# Side-chain choices in an antibody against HPr

The target was HPr from Gammaproteobacteria, the small phosphocarrier protein of the phosphotransferase system. The site lay across two helices and their adjoining loops, and the binder was an antibody Fv.

Target sequence: MLKKTLTIINQLGLHARAATKLVKLASQFESSIQVKRREREVNGKSIMGVMLLAAAKGSQIELIVNGADETSAMSELCHLIQNGFGEEK

Starting design: VH: QVQLVQSGAEVKKPGSSVKVSCKASGGNFSEIHTHWVRQAPGQGLEWIGRIILFFGILNYNQKFKGRATITADKSTSTAYMELSSLRSEDTAVYYCARHNQKYGLALSYWGQGTLVTVSS VL: QIQLTQSPSSLSASVGDRVTITCSASSSVKPIYWYQQKPGKAPKAWIYYTSKLVSGVPSRFSGSGSGTDYTLTISSLQPEDFATYYCQQADYYPWTFGGGTKVEIK

Modelled complex:
Amino acid sequence: MLKKTLTIINQLGLHARAATKLVKLASQFESSIQVKRREREVNGKSIMGVMLLAAAKGSQIELIVNGADETSAMSELCHLIQNGFGEEK
Amino acid sequence: QVQLVQSGAEVKKPGSSVKVSCKASGGNFSEIHTHWVRQAPGQGLEWIGRIILFFGILNYNQKFKGRATITADKSTSTAYMELSSLRSEDTAVYYCARHNQKYGLALSYWGQGTLVTVSS
Amino acid sequence: QIQLTQSPSSLSASVGDRVTITCSASSSVKPIYWYQQKPGKAPKAWIYYTSKLVSGVPSRFSGSGSGTDYTLTISSLQPEDFATYYCQQADYYPWTFGGGTKVEIK
């Protein structure tokens, strides 16, 4: 099990397009992926779940990743988020 | 069934550039990673970088940063790798590769390879 | 950058022998992927998630390991197993491959 805290850096935050990218990338991995903001923890493979976080620019989220490919999954997800989902920062 | 067809072999002089193409058929071109890997004669495999169009993601091996440029054209399902300021040690077979999500991040589909020879 | 060290770099064995190839990582990785490459051909994905066989790979192949130490084993070597085998990690950029193990049939 791996945990890492990340800051949302793109202008629009974890809006529908960014959330879709997160969910589609997370769904490529066998590991379970949870995304936590404040006291809410959601399934990172669920678009409805991820949208409920409402994480704006500057928000901190925690990735919780557990499974056979957990290190690769964490690395890929961190890269997507730290790259601002390929969006304007 | 994904197939990757690469451009033909090239002979280049030191200091020049080469651009290798990789046309994909089958699969989801924009959402699947396209990787570039090279193999010098008698040597092992070396990862150059990757592109994932849907996510807007590009990664380069730091060894090639500043010299390698990876691009893709969704309308033709073709990825490109351009290497500039060529040196003799850049002589290698250059492969494009893509993963099959069924096998995680394993590179399951490979192009036939493109031999780039750099000689004076 | 994660360095993957394969051992041995080459080996010769007889048909029917048990062959073990090791892959040692400079830092913990999970999982390891394995590739088979025959001369003049592109590599083929062989083992994924450390221990699972790609479709069409013979059951005499197996993979195991964790942390920094991984193995590929051929339980009964066959003539068609003549190839070079590479391990690979995809946990950290840049992705890296082992130096390869060339398997020759006596």
């Amino acid at each position: 099990m791996l945990k890492k805290t990340l800051t949302i850096i793109n202008q629009l935050g974890l809006h529908a397009r960014a959330a879709t990218k997160l969910v589609k990338l997370a769904s490529q991995f066998e590991s379970s992926i949870q995304v936590k903001r404040r006291e809410r923890e959601v399934n990172g493979k669920s678009i409805m779940g991820v949208m409920l976080l409402a994480a704006a620019k500057g928000s901190q989220i925690e990735l919780i990743v557990n499974g056979a490919d957990e290190t690769s999954a964490m690395s890929e997800l961190c890269h997507l988020i730290q790259n601002g989902f390929g969006e304007e920062k | 069934q994904v197939q990757l067809v690469q451009s033909g072999a090239e002979v280049k002089k030191p200091g020049s550039s080469v651009k290798v193409s990789c046309k994909a058929s089958g699969g989801n071109f924009s959402e699947i990673h396209t990787h570039w890997v090279r193999q010098a004669p008698g040597q092992g495999l070396e990862w150059i970088g990757r592109i994932i169009l849907f996510f807007g993601i590009l990664n380069y091996n730091q060894k090639f940063k500043g010299r390698a440029t990876i691009t893709a054209d969704k309308s033709t399902s073709t990825a490109y790798m351009e290497l500039s300021s060529l040196r003799s040690e850049d002589t290698a077979v250059y492969y494009c590769a893509r993963h099959n999500q069924k096998y995680g991040l394993a590179l399951s589909y490979w192009g036939q390879g493109t031999l780039v020879t750099v000689s004076s | 950058q994660i360095q993957l060290t394969q051992s041995p770099s080459s080996l010769s064995a007889s048909v029917g022998d048990r062959v073990t190839i090791t892959c040692s990582a400079s830092s913990s990785v999970k999982p390891i992927y394995w590739y088979q490459q025959k001369p003049g051909k592109a590599p083929k994905a062989w083992i994924y998630y450390t221990s699972k066989l790609v479709s069409g790979v013979p059951s005499r192949f197996s993979g195991s390991g964790s942390g920094t130490d991984y193995t590929l084993t051929i339980s009964s070597l066959q003539p068609e197993d003549f190839a070079t085998y590479y391990c690979q990690q995809a946990d950290y950029y840049p992705w890296t491959f082992g130096g390869g193990t060339k398997v020759e049939i006596k």

All structures and outcomes here were computed rather than measured, with each change in binding reflecting how a structure prediction model rated that variant's interface. Binder residues carry HC (heavy chain) or LC (light chain) and are numbered sequentially along each chain, not by an antibody scheme. Each variant was built on and compared with the baseline, the best design up to that point.

In the starting model, CDR-H2 lay against target K21, K24, L25, H79 and L80, while the light chain faced target E30 and the stretch from G67 to E76. Salt bridges joined HC E31 to target K24, HC R50 to target E76, and LC K52 to target E30.

## CDR-L1 at the acidic loop and CDR-H2 on the helices

Relative to the starting design, LC P31N strengthened the predicted association with the target. The proline, in CDR-L1, had rested against target D69, whereas asparagine formed a hydrogen bond to the backbone of target A68. Next door, LC K30 gained packing and a salt bridge with target E70. An amide offers a hydrogen bond that proline cannot, and removing the rigid ring may also have let the loop place its lysine better. This swap was carried forward.

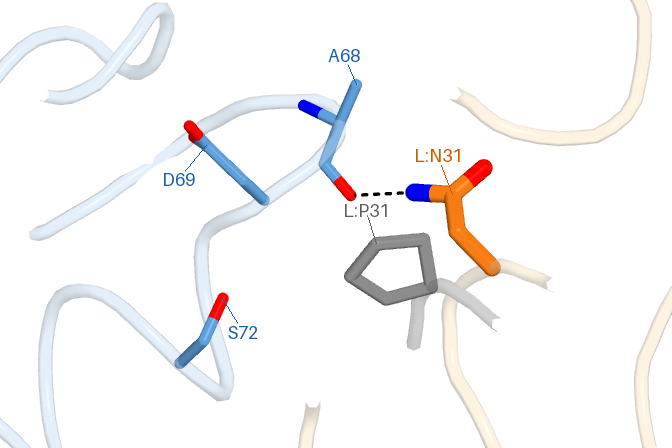
LC P31N beside target A68, D69 and S72, with the old side chain in gray, the new one in orange and the target's residues in blue. These views use one predicted model apiece and draw its polar contacts as dashes; the text follows the consensus of the predictions, so the two can differ.

HC I57V, when compared with the new baseline, produced about equivalent modelled binding. Both side chains leaned on target H79 from CDR-H2, which suggested that isoleucine's extra carbon contributed little. Isoleucine stayed.

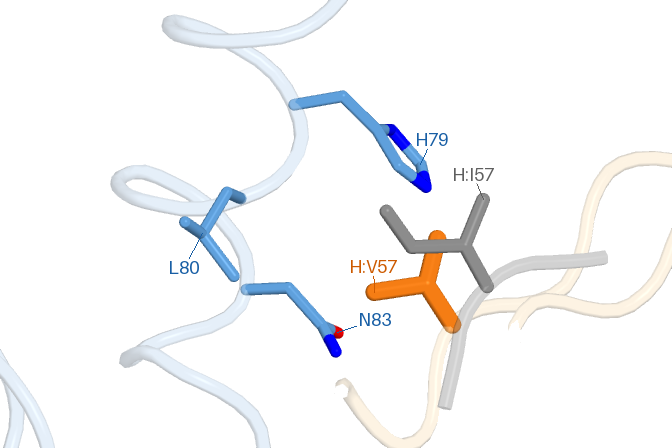
HC I57V with target H79, L80 and N83.

Per the model, LC N31Y probably impaired recognition of the target severely. Asparagine had bonded to the backbone of target A68, but the tyrosine variant could not be placed reliably, so its contacts were unknown. A bulky ring may not have fitted so near the target's main chain. The swap was dropped.

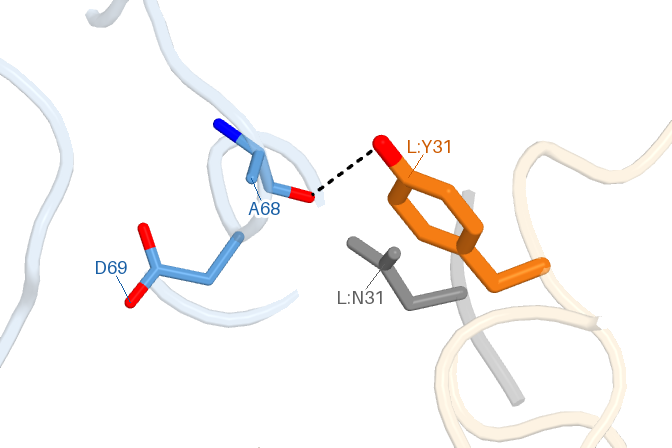
LC N31Y near target A68 and D69.

With HC F55E included, the binder was expected to underperform the baseline. This CDR-H2 phenylalanine had covered target K21, K24, L25 and L80, while glutamate only grazed target R17. HC F54 also lost its contact with target K21, and LC K52 its salt bridge to target E30. Although the lysines might seem to invite an acid, their hydrocarbon stems and the leucines probably acted as a nonpolar patch. Phenylalanine was retained.

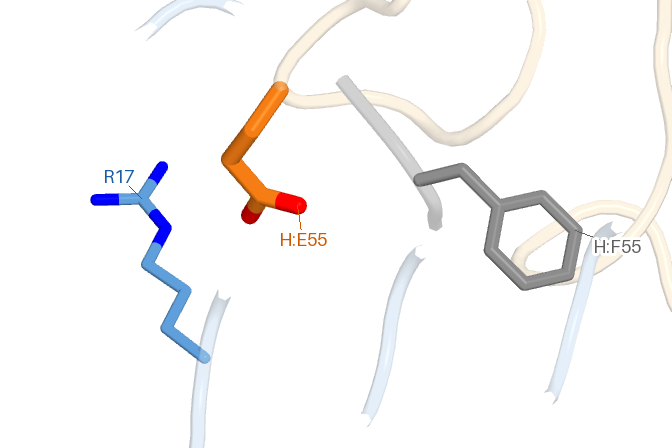
HC F55E and target R17, with the old binder superimposed on the new pose.

## CDR-L2, CDR-L3 and the surface around target H79

Relative to the baseline, LC Y49F made the computed interaction neither stronger nor weaker. In CDR-L2, tyrosine had both touched target D69 and hydrogen-bonded to it. Phenylalanine gave up that bond but lay against target E30 and D69, so the hydroxyl appeared dispensable while the ring remained. The baseline kept its tyrosine.

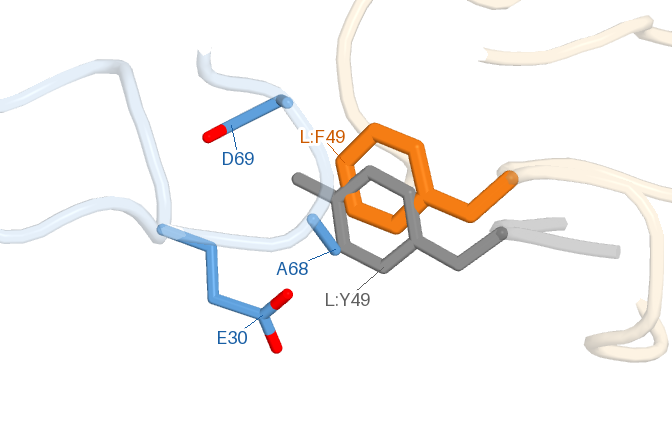
LC Y49F with target E30, A68 and D69.

The outcome of LC D91Y was a large predicted loss of binding. In the baseline, this CDR-L3 aspartate sat against target T71. With tyrosine, the model found no trustworthy arrangement of the complex. Crowding by the much larger side chain was a plausible cause, though no contacts could confirm it. The swap was set aside.

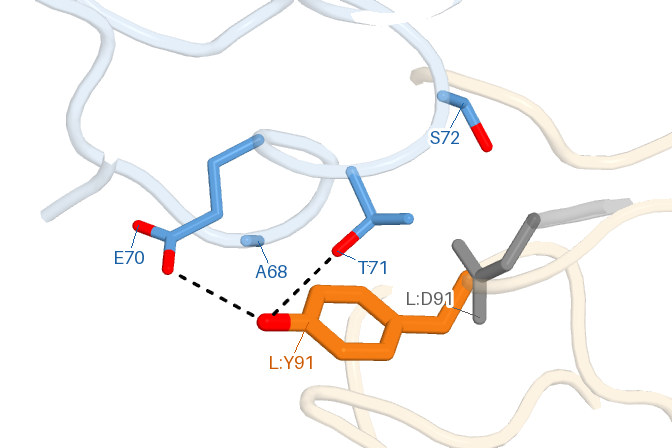
LC D91Y among target A68, E70, T71 and S72.

HC I57Q did not appreciably alter the modelled association with the target. Glutamine preserved isoleucine's packing against target H79 and added a hydrogen bond to it. A polar group must give up bonds to water when it enters an interface, which may explain why the extra bond brought no net benefit. The baseline stood.

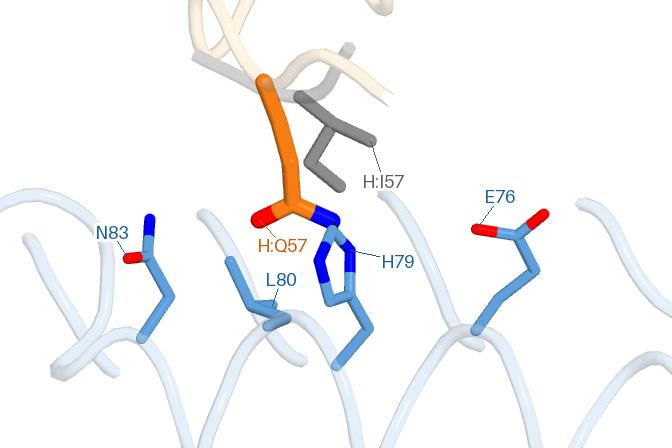
HC I57Q alongside target E76, H79, L80 and N83.

LC D91I, set against the baseline, produced far looser predicted binding. Aspartate had contacted target T71, but the isoleucine variant's placement was too uncertain to interpret. Since isoleucine is much smaller than tyrosine, size alone seemed an incomplete explanation at this position, and shape or the lost charge may also have mattered. Aspartate remained.

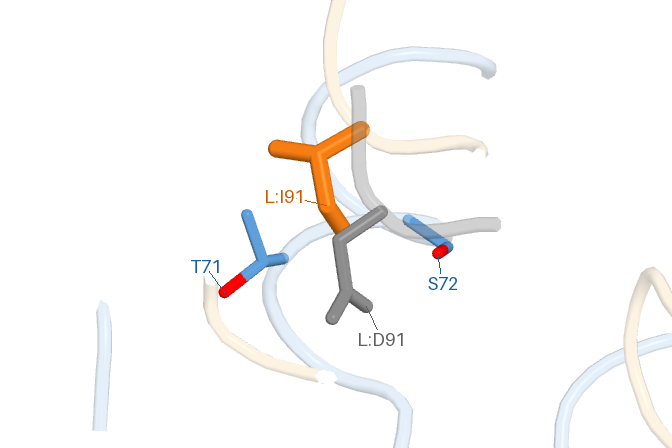
LC D91I next to target T71 and S72.

## CDR-H3 and CDR-L1 near the target's backbone

According to the model, HC Q101K probably left recognition of the target intact. Like glutamine, lysine reached from CDR-H3 to target Q28, and it added a hydrogen bond to the backbone of target S27. Elsewhere, LC Y49 gained contact with target A68, while the salt bridge between LC K52 and target E30 disappeared. These changes may have cancelled out, and the swap was not kept.

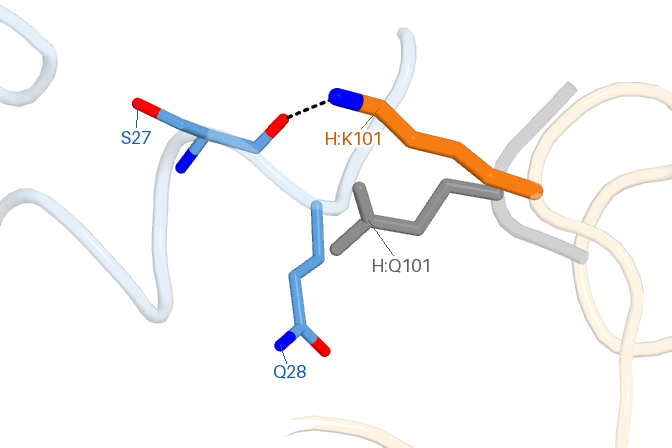
HC Q101K with target S27 and Q28.

Carrying LC N31K, the binder was predicted to fall far short of the baseline. No dependable structure emerged to show what replaced asparagine's bond to the backbone of target A68. Lysine fared badly despite the acidic target residues nearby. Taken with the tyrosine result, this suggested a spot suited to a compact side chain, and asparagine stayed.

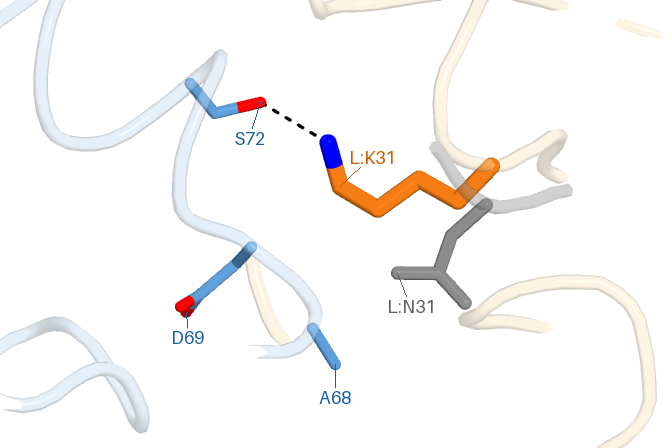
LC N31K near target A68, D69 and S72.

## CDR-H2 and CDR-H1 across the helical face

Relative to the baseline, HC F55L left the predicted interaction about as strong as before. Leucine maintained phenylalanine's contacts with target K21, L25 and L80, though not with K24. Read beside the glutamate variant, this implied that the patch needed a sizeable nonpolar group, which did not have to be aromatic. The baseline was unchanged.

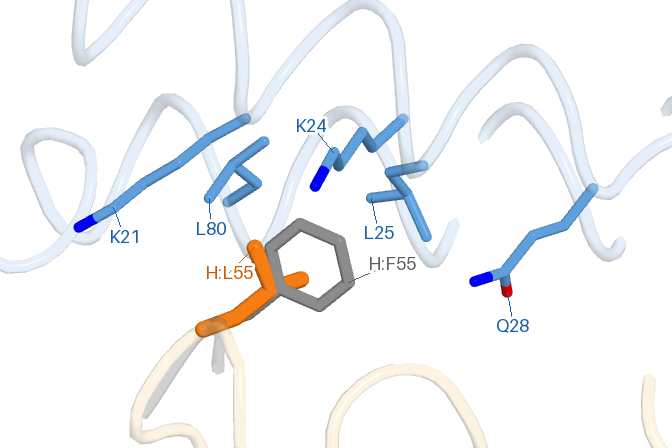
HC F55L with target K21, K24, L25, Q28 and L80.

The outcome of HC I57L was a computed gain in binding. Where isoleucine had met only target H79, leucine also reached target L80 and N83. The two side chains are isomers, but leucine branches farther from the backbone. That shape probably spread nonpolar surface along the helix more effectively than isoleucine, valine or glutamine could. The swap joined LC P31N in the baseline.

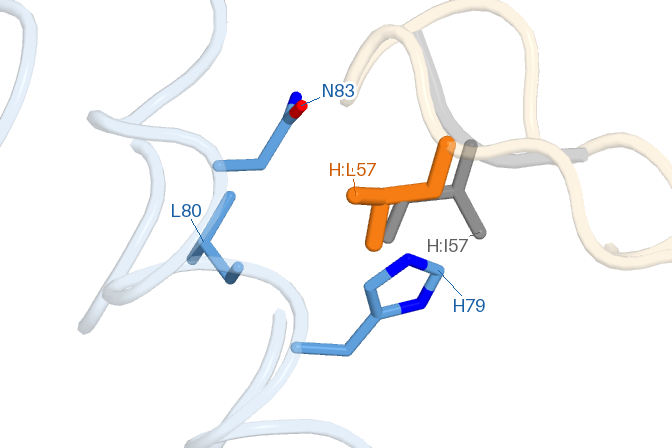
HC I57L beside target H79, L80 and N83.

Against this baseline, HC I52P greatly weakened the predicted association. The CDR-H2 isoleucine had only brushed target E76, and the proline variant gave no reliable binding geometry, so direct contacts did not explain the loss. Proline restricts the backbone and may have distorted the loop carrying HC F54, HC F55 and HC L57. The swap was discarded.

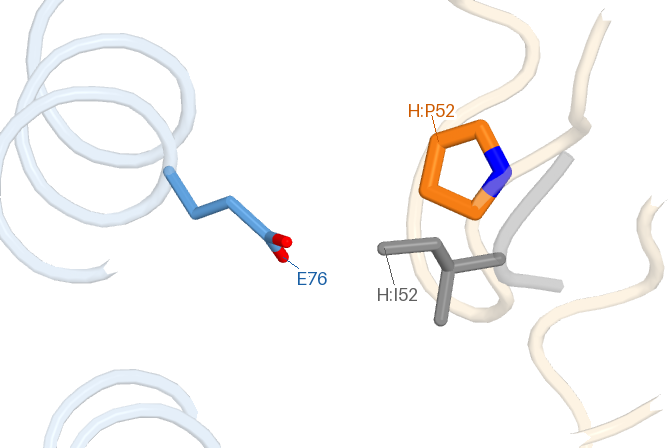
HC I52P and target E76.

HC H33A, when compared with the baseline, produced much tighter modelled binding. The CDR-H1 histidine had hydrogen-bonded to target Q28, whereas alanine made no lasting contact with the target. Target H79 gained a hydrogen bond from HC N59 and packing from LC Y93. Meanwhile, HC L57 lost touch with target L80 and N83, and the backbone of LC A90 lost its hydrogen bond to target S72.

This mixed exchange did not readily account for so large a gain. One possibility was that removing the histidine's bulk let the two surfaces settle together more comfortably. The swap was carried forward.

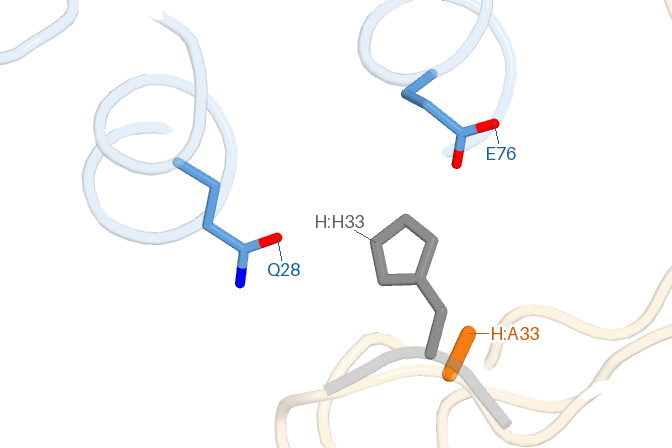
HC H33A with target Q28 and E76.

## CDR-H3 and CDR-L3 around target S72

Per the model, HC L105K probably left recognition of the target much as it was. Leucine and lysine both rested on target F29 from CDR-H3, and the methylene chain of lysine presumably supplied enough nonpolar surface to stand in. The baseline kept leucine.

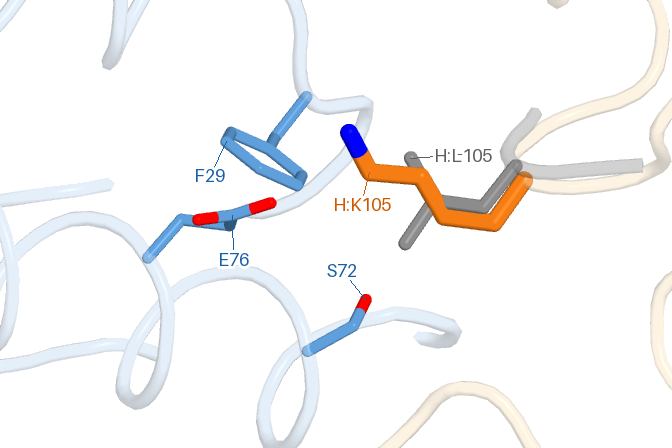
HC L105K near target F29, S72 and E76.

With LC D91S in place, the binder was expected to bind more weakly than the baseline. Serine touched target T71 as aspartate had, and the backbone bond from LC A90 to target S72 returned. However, HC N59 and LC Y93 both lost their contacts with target H79. A small polar residue cost less than tyrosine or isoleucine had on an earlier baseline, but aspartate's charge or shape still seemed to matter. The swap was not adopted.

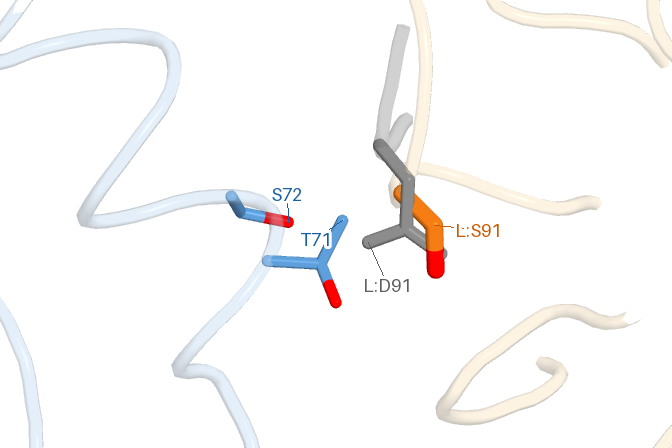
LC D91S beside target T71 and S72.

## The whole interface

The best design overall was LC P31N + HC I57L + HC H33A, which was predicted to bind far better than the start and had a confidently modelled interface.

Final design: VH: QVQLVQSGAEVKKPGSSVKVSCKASGGNFSEIATHWVRQAPGQGLEWIGRIILFFGLLNYNQKFKGRATITADKSTSTAYMELSSLRSEDTAVYYCARHNQKYGLALSYWGQGTLVTVSS VL: QIQLTQSPSSLSASVGDRVTITCSASSSVKNIYWYQQKPGKAPKAWIYYTSKLVSGVPSRFSGSGSGTDYTLTISSLQPEDFATYYCQQADYYPWTFGGGTKVEIK

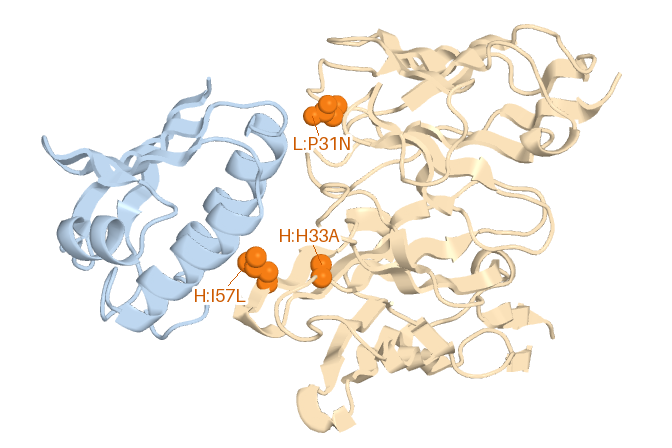
The whole final complex, with the target in pale blue, the binder in pale orange and the side chains that differ from the start as orange spheres.

On the helical face, the predictions favored nonpolar packing: phenylalanine or leucine at HC 55 over target L25 and L80, and leucine at HC 57 against target H79. They also favored a small alanine over histidine at HC 33. Near the acidic loop they preferred compact polar side chains, with asparagine at LC 31 bonding to the backbone of target A68 and aspartate at LC 91 beside target T71. Salt bridges from HC E31, HC R50, LC K30 and LC K52 to target K24, E76, E70 and E30, respectively, accompanied this packing, although no variant swapped those residues.

LC 49, HC 101 and HC 105 each tolerated a replacement that preserved their packing, and an added hydrogen bond did not by itself ensure a predicted gain. The predictions argued against long or bulky side chains at LC 31, replacing the aspartate at LC 91, an acid at HC 55 and proline at HC 52.